Designing a nanobody against an Enterococcus YozE SAM-like domain-containing protein

The chemical problem at this site is a mostly helical surface where hydrophobic side chains sit among many carboxylates and a few basic groups. A binder has to cover the greasy parts without burying a charge that has no partner. The target is a YozE SAM-like domain-containing protein from Enterococcus, and the binder is a 121-residue nanobody. Every structure and effect described here is computed, not measured.

Target sequence: MQFKEFQEWLETNSTSKEVFLSKWSESQAEKNKKRQPKKRWDEKKVLRSGTEEWKRAVTGAYEKIKAQKGVPKFNGYQIWTDFIDEIGFVEMFDDSINELEFE

Starting nanobody: QVQLVESGGGMVQPGGSLRLSCAASGFTFSSYYMSWVRRAPGKGPEWVSYISKDSSKSDYADSVKGRFTISRDNAKNTLYLQMNSLKPEDTALYYCARLIFTAGGGFDFIWGQGTQVTVSS

A model of the two together, with the target as the first chain:
Amino acid sequence: MQFKEFQEWLETNSTSKEVFLSKWSESQAEKNKKRQPKKRWDEKKVLRSGTEEWKRAVTGAYEKIKAQKGVPKFNGYQIWTDFIDEIGFVEMFDDSINELEFE
Amino acid sequence: QVQLVESGGGMVQPGGSLRLSCAASGFTFSSYYMSWVRRAPGKGPEWVSYISKDSSKSDYADSVKGRFTISRDNAKNTLYLQMNSLKPEDTALYYCARLIFTAGGGFDFIWGQGTQVTVSS
């Protein structure tokens, strides 16, 4: 798979993006209580920064699978999804996000 | 701090057996899927097996199915790999692994130091 294809697949086959962004938002809300009022993050900044952090998480997962399967010229989707299913990757990914604590 | 310490590796003849152990500390072991991963000389990491939190689900790479058995003891915070009918191609550094997210750093596997398995005739 290419990175963009993998990201779209993962977001379709896992609910962890919503959990991740929710935890990020809660963490930033707590930090905003300690920030001076004019330095607080608004909703747009919180969402954008959370989306960037989510992309970093997905990139890390992508590189681990790529190390095992490469980026095949043909049948890359099936090769990757078969491997992901075989190793229980989505379950491990979801568990890691569910236990995640920012800061 | 999260730590994983593998042990039980060694030298063995083809057809032999070894049992690997992984002692876990610094996290709630019983809350995570656990994996074995191996790295043969000159090769990248190869997934070997995983086991679910309560041992109800497990699976193996095709190259080890029927020869290796993953298990866990949540009361002892320990992961195991029973390796039977060992072959020269099983020679590798074996790691137990947990997938972890680090804030600001992205996803990574948490790996121990590994334990060396050498199968030679």

Numbering is sequential along each chain, not by an antibody scheme. All substitutions are in the binder, and each variant is built on the current lead and compared with it. The first lead is the starting design, which has no reliable placement on the target, so its contacts are unknown.

Variant p.Ile100Leu + p.Gly106Asp moves a side-chain branch and adds a carboxylate in CDR3. In the prediction, the pair appears to compromise binding. The placement stays uncertain, so no contact explains the loss.

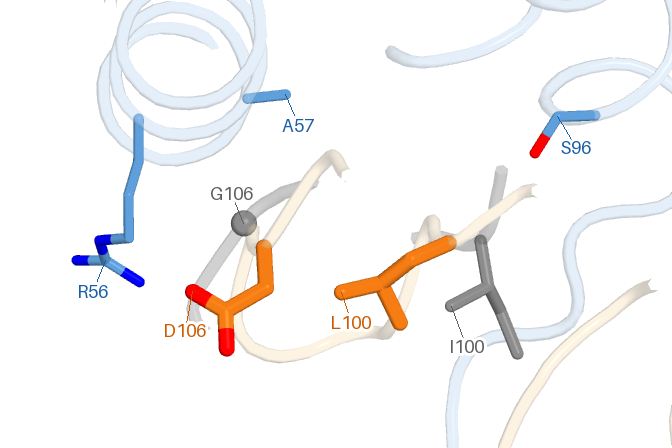
Binder p.Ile100Leu + p.Gly106Asp with target Arg56, Ala57 and Ser96, showing old side chains in gray, new ones in orange and target residues in blue. Here and below, any dashes link polar atoms that lie close in one sampled model; the text counts only contacts that most of the models share.

Variant p.Leu99Asn + p.Phe109Asp makes two hydrophobic CDR3 residues polar. By the model's reckoning, it is a weaker binder than the current lead. Lost hydrophobic surface could be responsible, but there is no dependable complex to check this against.

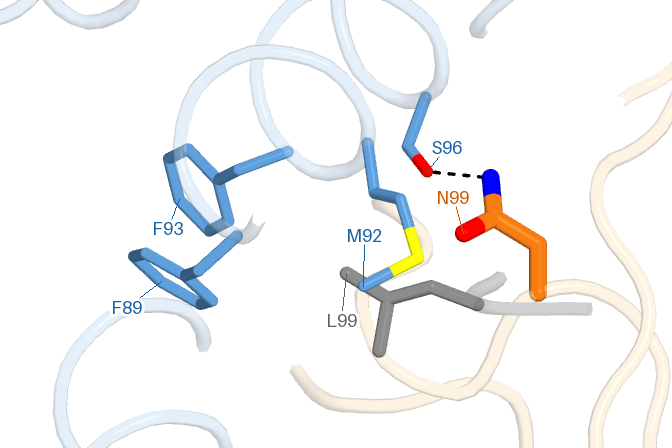
Binder p.Leu99Asn with target Phe89, Met92, Phe93 and Ser96.

Variant p.Gly106Phe puts an aromatic ring where CDR3 has no side chain. The predicted direction for binding is downward. The ring alone does not give the nanobody a settled position.

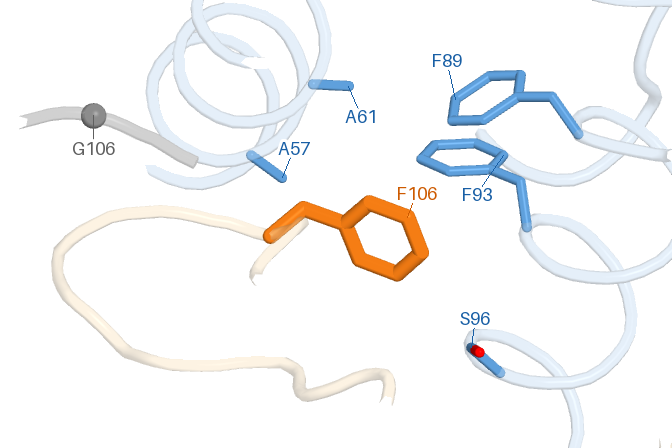
Binder p.Gly106Phe, with the old binder overlaid on the new pose, and target Ala57, Ala61, Phe89, Phe93 and Ser96.

In CDR2, p.Lys57Tyr trades a positive charge for a phenol. It is expected to lower affinity. An acidic target may favor the lysine, though the geometry is too uncertain to identify a partner.

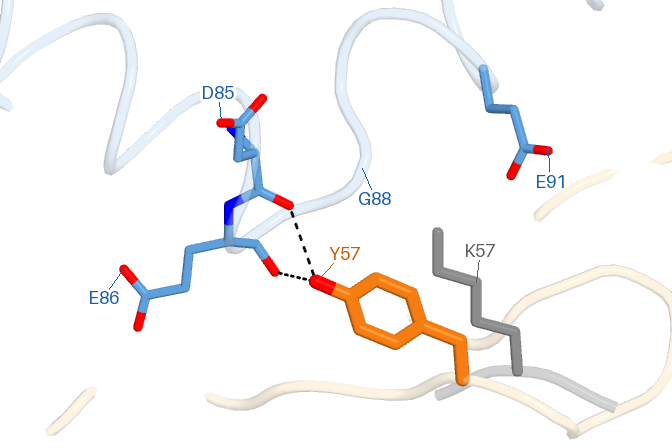
Binder p.Lys57Tyr with target Asp85, Glu86, Gly88 and Glu91.

Variant p.Leu99His + p.Phe109Glu brings an imidazole and a carboxylate into CDR3. The computed result is a loss of binding relative to the current lead. As with the asparagine and aspartate pair, no clear binding mode emerges, and neither position can be blamed separately.

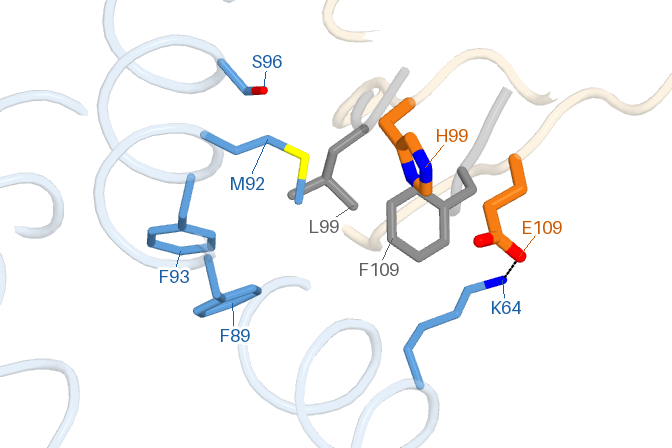
Binder p.Leu99His + p.Phe109Glu with target Lys64, Phe89, Met92, Phe93 and Ser96.

Variant p.Ser31Tyr + p.Phe107Leu adds a ring to CDR1 and removes one from CDR3. As modelled, it appears to weaken binding, and there are no trustworthy contacts to say why.

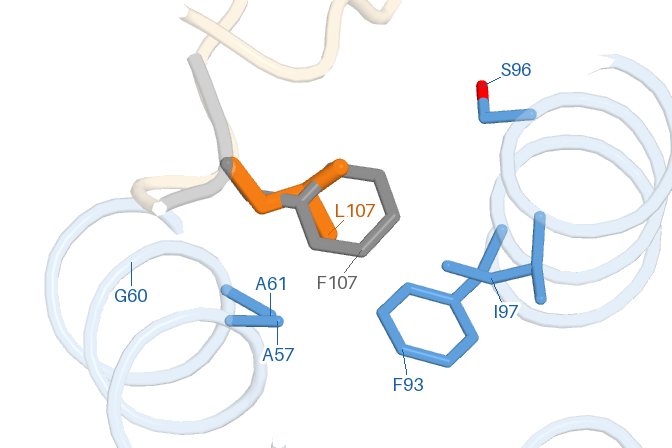
Binder p.Phe107Leu with target Ala57, Gly60, Ala61, Phe93, Ser96 and Ile97.

Variant p.Gly104His + p.Phe107Asn introduces two polar side chains into CDR3. The model makes it a weaker binder than the current lead, again without a firm placement. It shares the removal of Phe107 with the previous variant, but neither isolates that change.

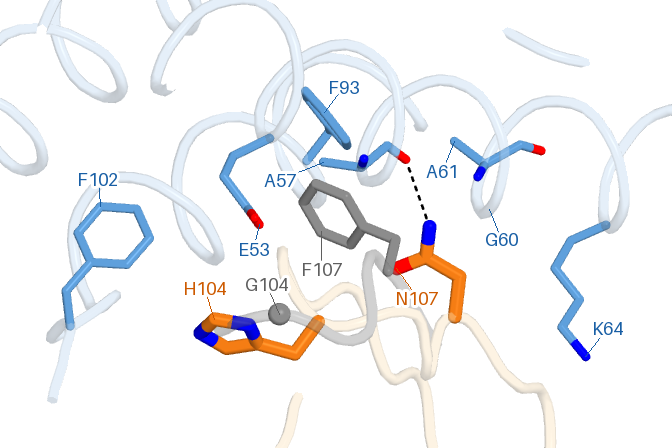
Binder p.Gly104His + p.Phe107Asn with target residues including Glu53, Ala57, Lys64 and Phe93.

Variant p.Asp59His + p.Phe109Arg removes an acid from CDR2 and adds a base to CDR3. Predicted binding goes down, and the pose remains unresolved. A more positive binder is evidently not enough, even against an acidic surface.

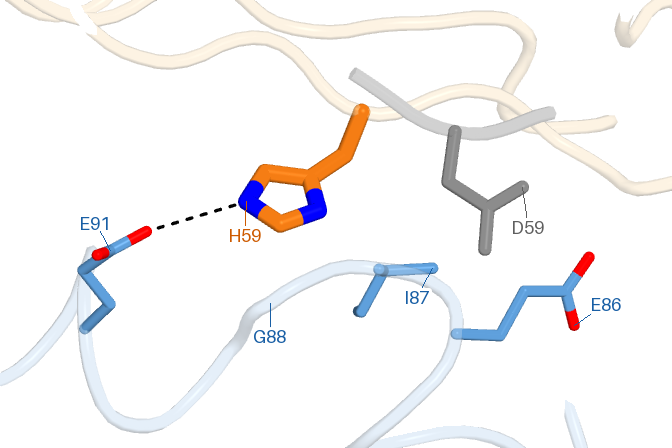
Binder p.Asp59His with target Glu86, Ile87, Gly88 and Glu91.

In CDR1, p.Tyr32Phe removes only a hydroxyl. It is expected to leave affinity about where it is. The nanobody still lacks a defined position, and the substitution is not kept.

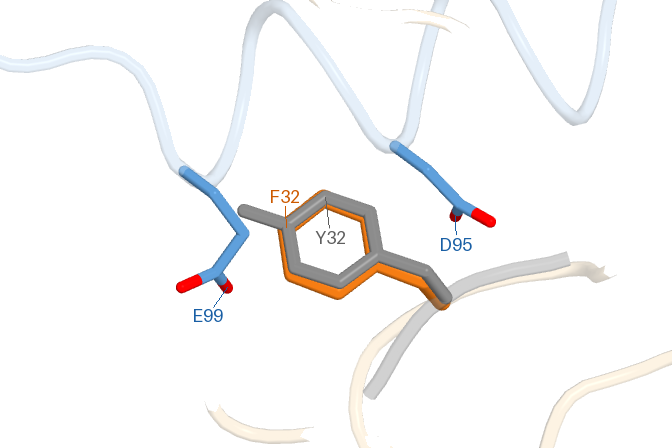
Binder p.Tyr32Phe with target Asp95 and Glu99.

Variant p.Arg98Val replaces a long cation at the base of CDR3 with a short, branched hydrophobe. The computed result is rough parity with the current lead. No convincing interface appears, and Arg98 stays.

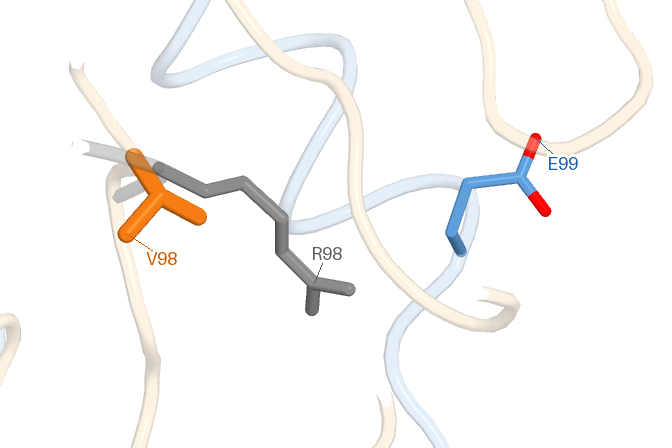
Binder p.Arg98Val with target Glu99.

Variant p.Tyr50Arg + p.Phe109Val removes an aromatic ring from each of CDR2 and CDR3. In the calculation it appears to impair binding, with no reliable contacts to interpret. Every replacement of Phe109 so far has fared worse, though always alongside another substitution.

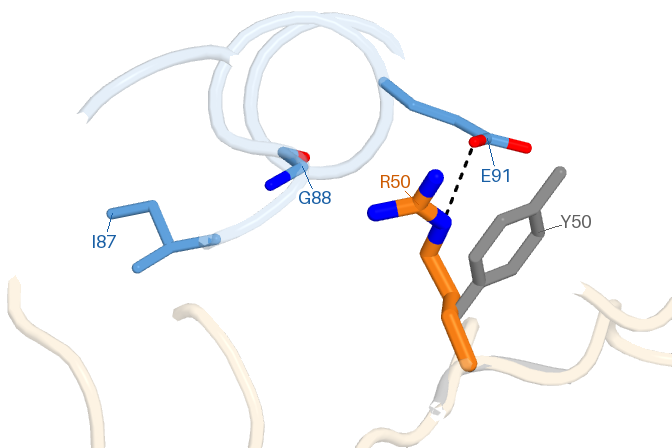
Binder p.Tyr50Arg, with the old binder overlaid on the new pose, and target Ile87, Gly88 and Glu91.

Variant p.Lys53Tyr + p.Asp59His replaces two oppositely charged CDR2 residues. By the model's estimate, it binds more weakly than the current lead. The uncertain geometry leaves the cause open.

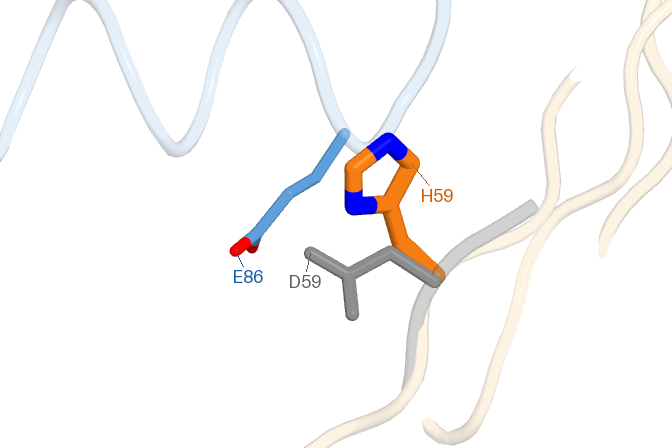
Binder p.Asp59His, with the old binder overlaid on the new pose, and target Glu86.

Variant p.Tyr32Thr exchanges a CDR1 ring for a small alcohol. Predicted binding shows no real movement, and Tyr32 stays. Tolerance of both phenylalanine and threonine says little while the nanobody has no settled pose.

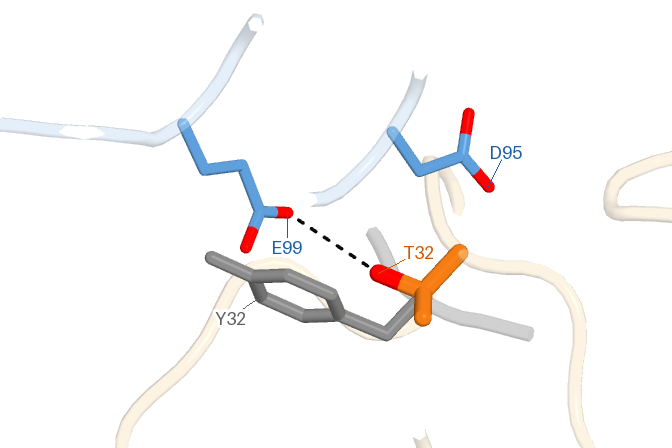
Binder p.Tyr32Thr with target Asp95 and Glu99.

Next door, p.Tyr33Lys swaps a ring for a flexible cation. It is expected to reduce affinity. The complex is again too doubtful to supply a reason, and the starting design remains the lead.

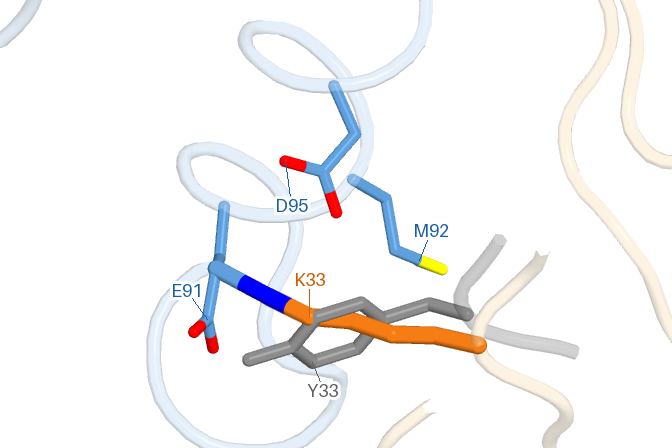
Binder p.Tyr33Lys with target Glu91, Met92 and Asp95.

Variant p.Leu99Pro + p.Gly106Phe changes two CDR3 residues with no assignable contacts in the lead. The computed result is a large gain in binding, and both substitutions are carried forward. The nanobody now has a well-defined position, with its Phe106 lying against target Thr59 and Gly60 and its Pro99 just grazing target Ser96.

A glycine in a helix leaves a shallow patch that a ring can cover, which plausibly suits Phe106. Yet p.Gly106Phe alone is a predicted loss, so the proline makes the difference in that background. Since it hardly touches the target, I infer that it shapes the loop by restricting the backbone, which asparagine and histidine cannot do in the same way. Proline is not tested alone, so the ring's share of the gain is unknown.

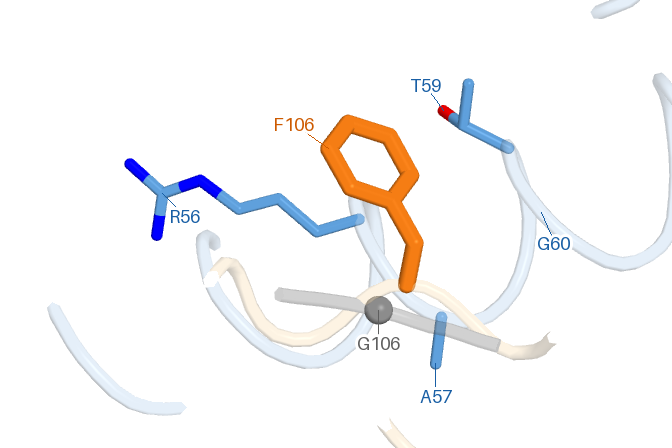
Binder p.Gly106Phe with target Arg56, Ala57, Thr59 and Gly60.

Variant p.Phe101Ile alters a CDR3 residue that rests against target Ala57, Ser96, Ile97 and Leu100. It is expected to raise affinity greatly, and it becomes the current lead. Ile101 gives up Ala57 but keeps the other partners. Elsewhere, binder Tyr32 now meets target Asp95 and Glu99, binder Tyr33 gains a backbone hydrogen bond to Asp95, and binder Phe109 loses contact with target Lys64. The likely reason is that a smaller hydrophobe still fills this patch while letting CDR1 settle onto the target. Much of the benefit may therefore arise away from the substituted residue.

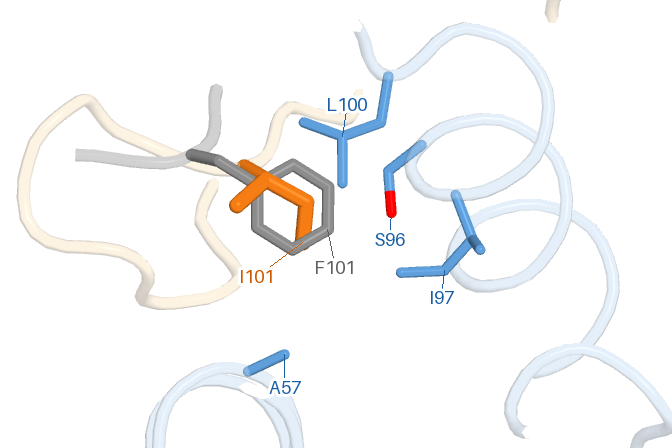
Binder p.Phe101Ile with target Ala57, Ser96, Ile97 and Leu100.

Variant p.Asp108Gly removes a CDR3 side chain that lies against target Lys64 and forms a salt bridge with it. By the model's reckoning, this is a far weaker binder than the current lead, so Asp108 stays. The nanobody can no longer be placed reliably. Losing the charge pair is a plausible cause, although glycine may also loosen the loop.

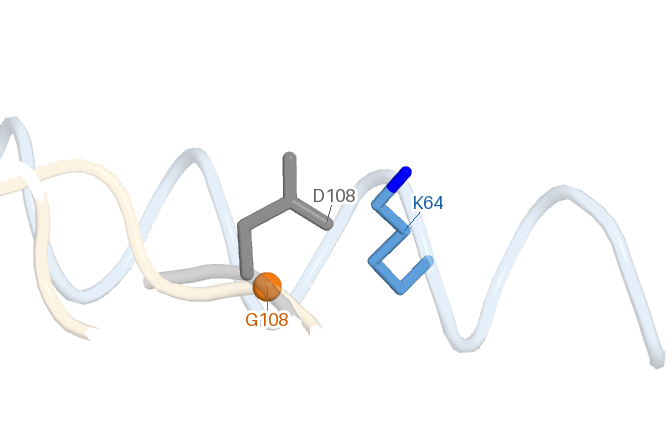
Binder p.Asp108Gly with target Lys64.

Variant p.Tyr33Phe + p.Phe107Leu changes both CDR1 and CDR3. In the lead, Tyr33 contacts target Glu91 and Met92 and has the backbone hydrogen bond to Asp95. Binder Phe107 nestles among target Gly60, Ala61, Phe89, Phe93 and Ser96, with a main-chain hydrogen bond to the backbone of Ala57. Predicted binding falls sharply, and the variant is dropped. The defined pose disappears as well. I suspect that leucine fills the aromatic-lined hollow poorly, which fits the earlier losses involving position 107, but the missing Tyr33 hydroxyl could also contribute.

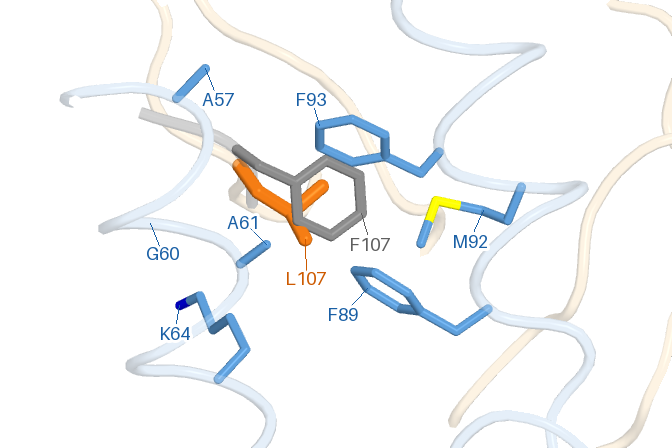
Binder p.Phe107Leu with target Ala57, Gly60, Ala61, Lys64, Phe89, Met92 and Phe93.

The best design overall is p.Leu99Pro + p.Phe101Ile + p.Gly106Phe. It has a confidently modelled interface and is predicted to bind far better than the start.

Final sequence: QVQLVESGGGMVQPGGSLRLSCAASGFTFSSYYMSWVRRAPGKGPEWVSYISKDSSKSDYADSVKGRFTISRDNAKNTLYLQMNSLKPEDTALYYCARPIITAGGFFDFIWGQGTQVTVSS

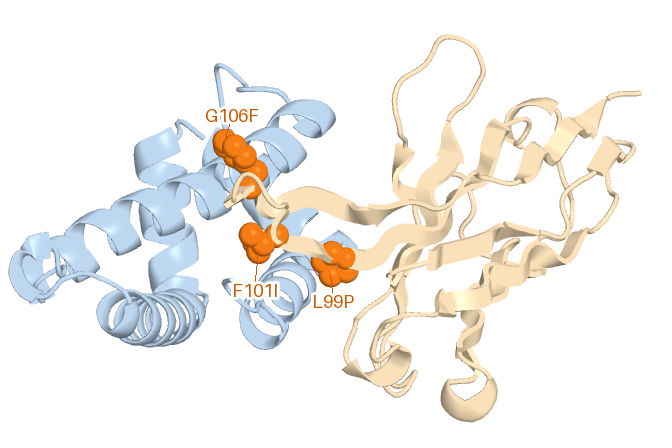
The whole final complex, with the target pale blue, the binder pale orange and side chains that differ from the start as orange spheres.

For this target, the predictions favor a largely hydrophobic CDR3 with a constrained base. They favor Pro99, which touches target Met92 in the final complex, together with Phe106 over target Arg56, Thr59 and Gly60. Position 101 does better with isoleucine than with phenylalanine against target Ser96, Ile97 and Leu100. Position 107 appears to want an aromatic ring beside target Phe89 and Phe93, and position 108 a carboxylate for target Lys64. Binder Phe109 also covers target Met92, while the main chains of binder Gly105 and Phe107 hydrogen-bond to the backbone of target Ala57.

Around that core, binder Ser31, Tyr32 and Tyr33 line the acidic stretch from target Glu91 to Glu99, and binder Lys53 pairs with target Asp95. Binder Trp47 and Tyr50 rest on target Glu86 and Ile87, and binder Pro45 makes a backbone hydrogen bond to target Gln68. Binder Asp62 sits near the like charge of target Glu86, a possible liability that no variant tests.

The predictions argue against removing the Asp108 side chain, adding Phe106 without Pro99, or relying on extra positive charge alone. They also suggest keeping the rings at 107 and 109, with the caution that those are only ever replaced together with another residue.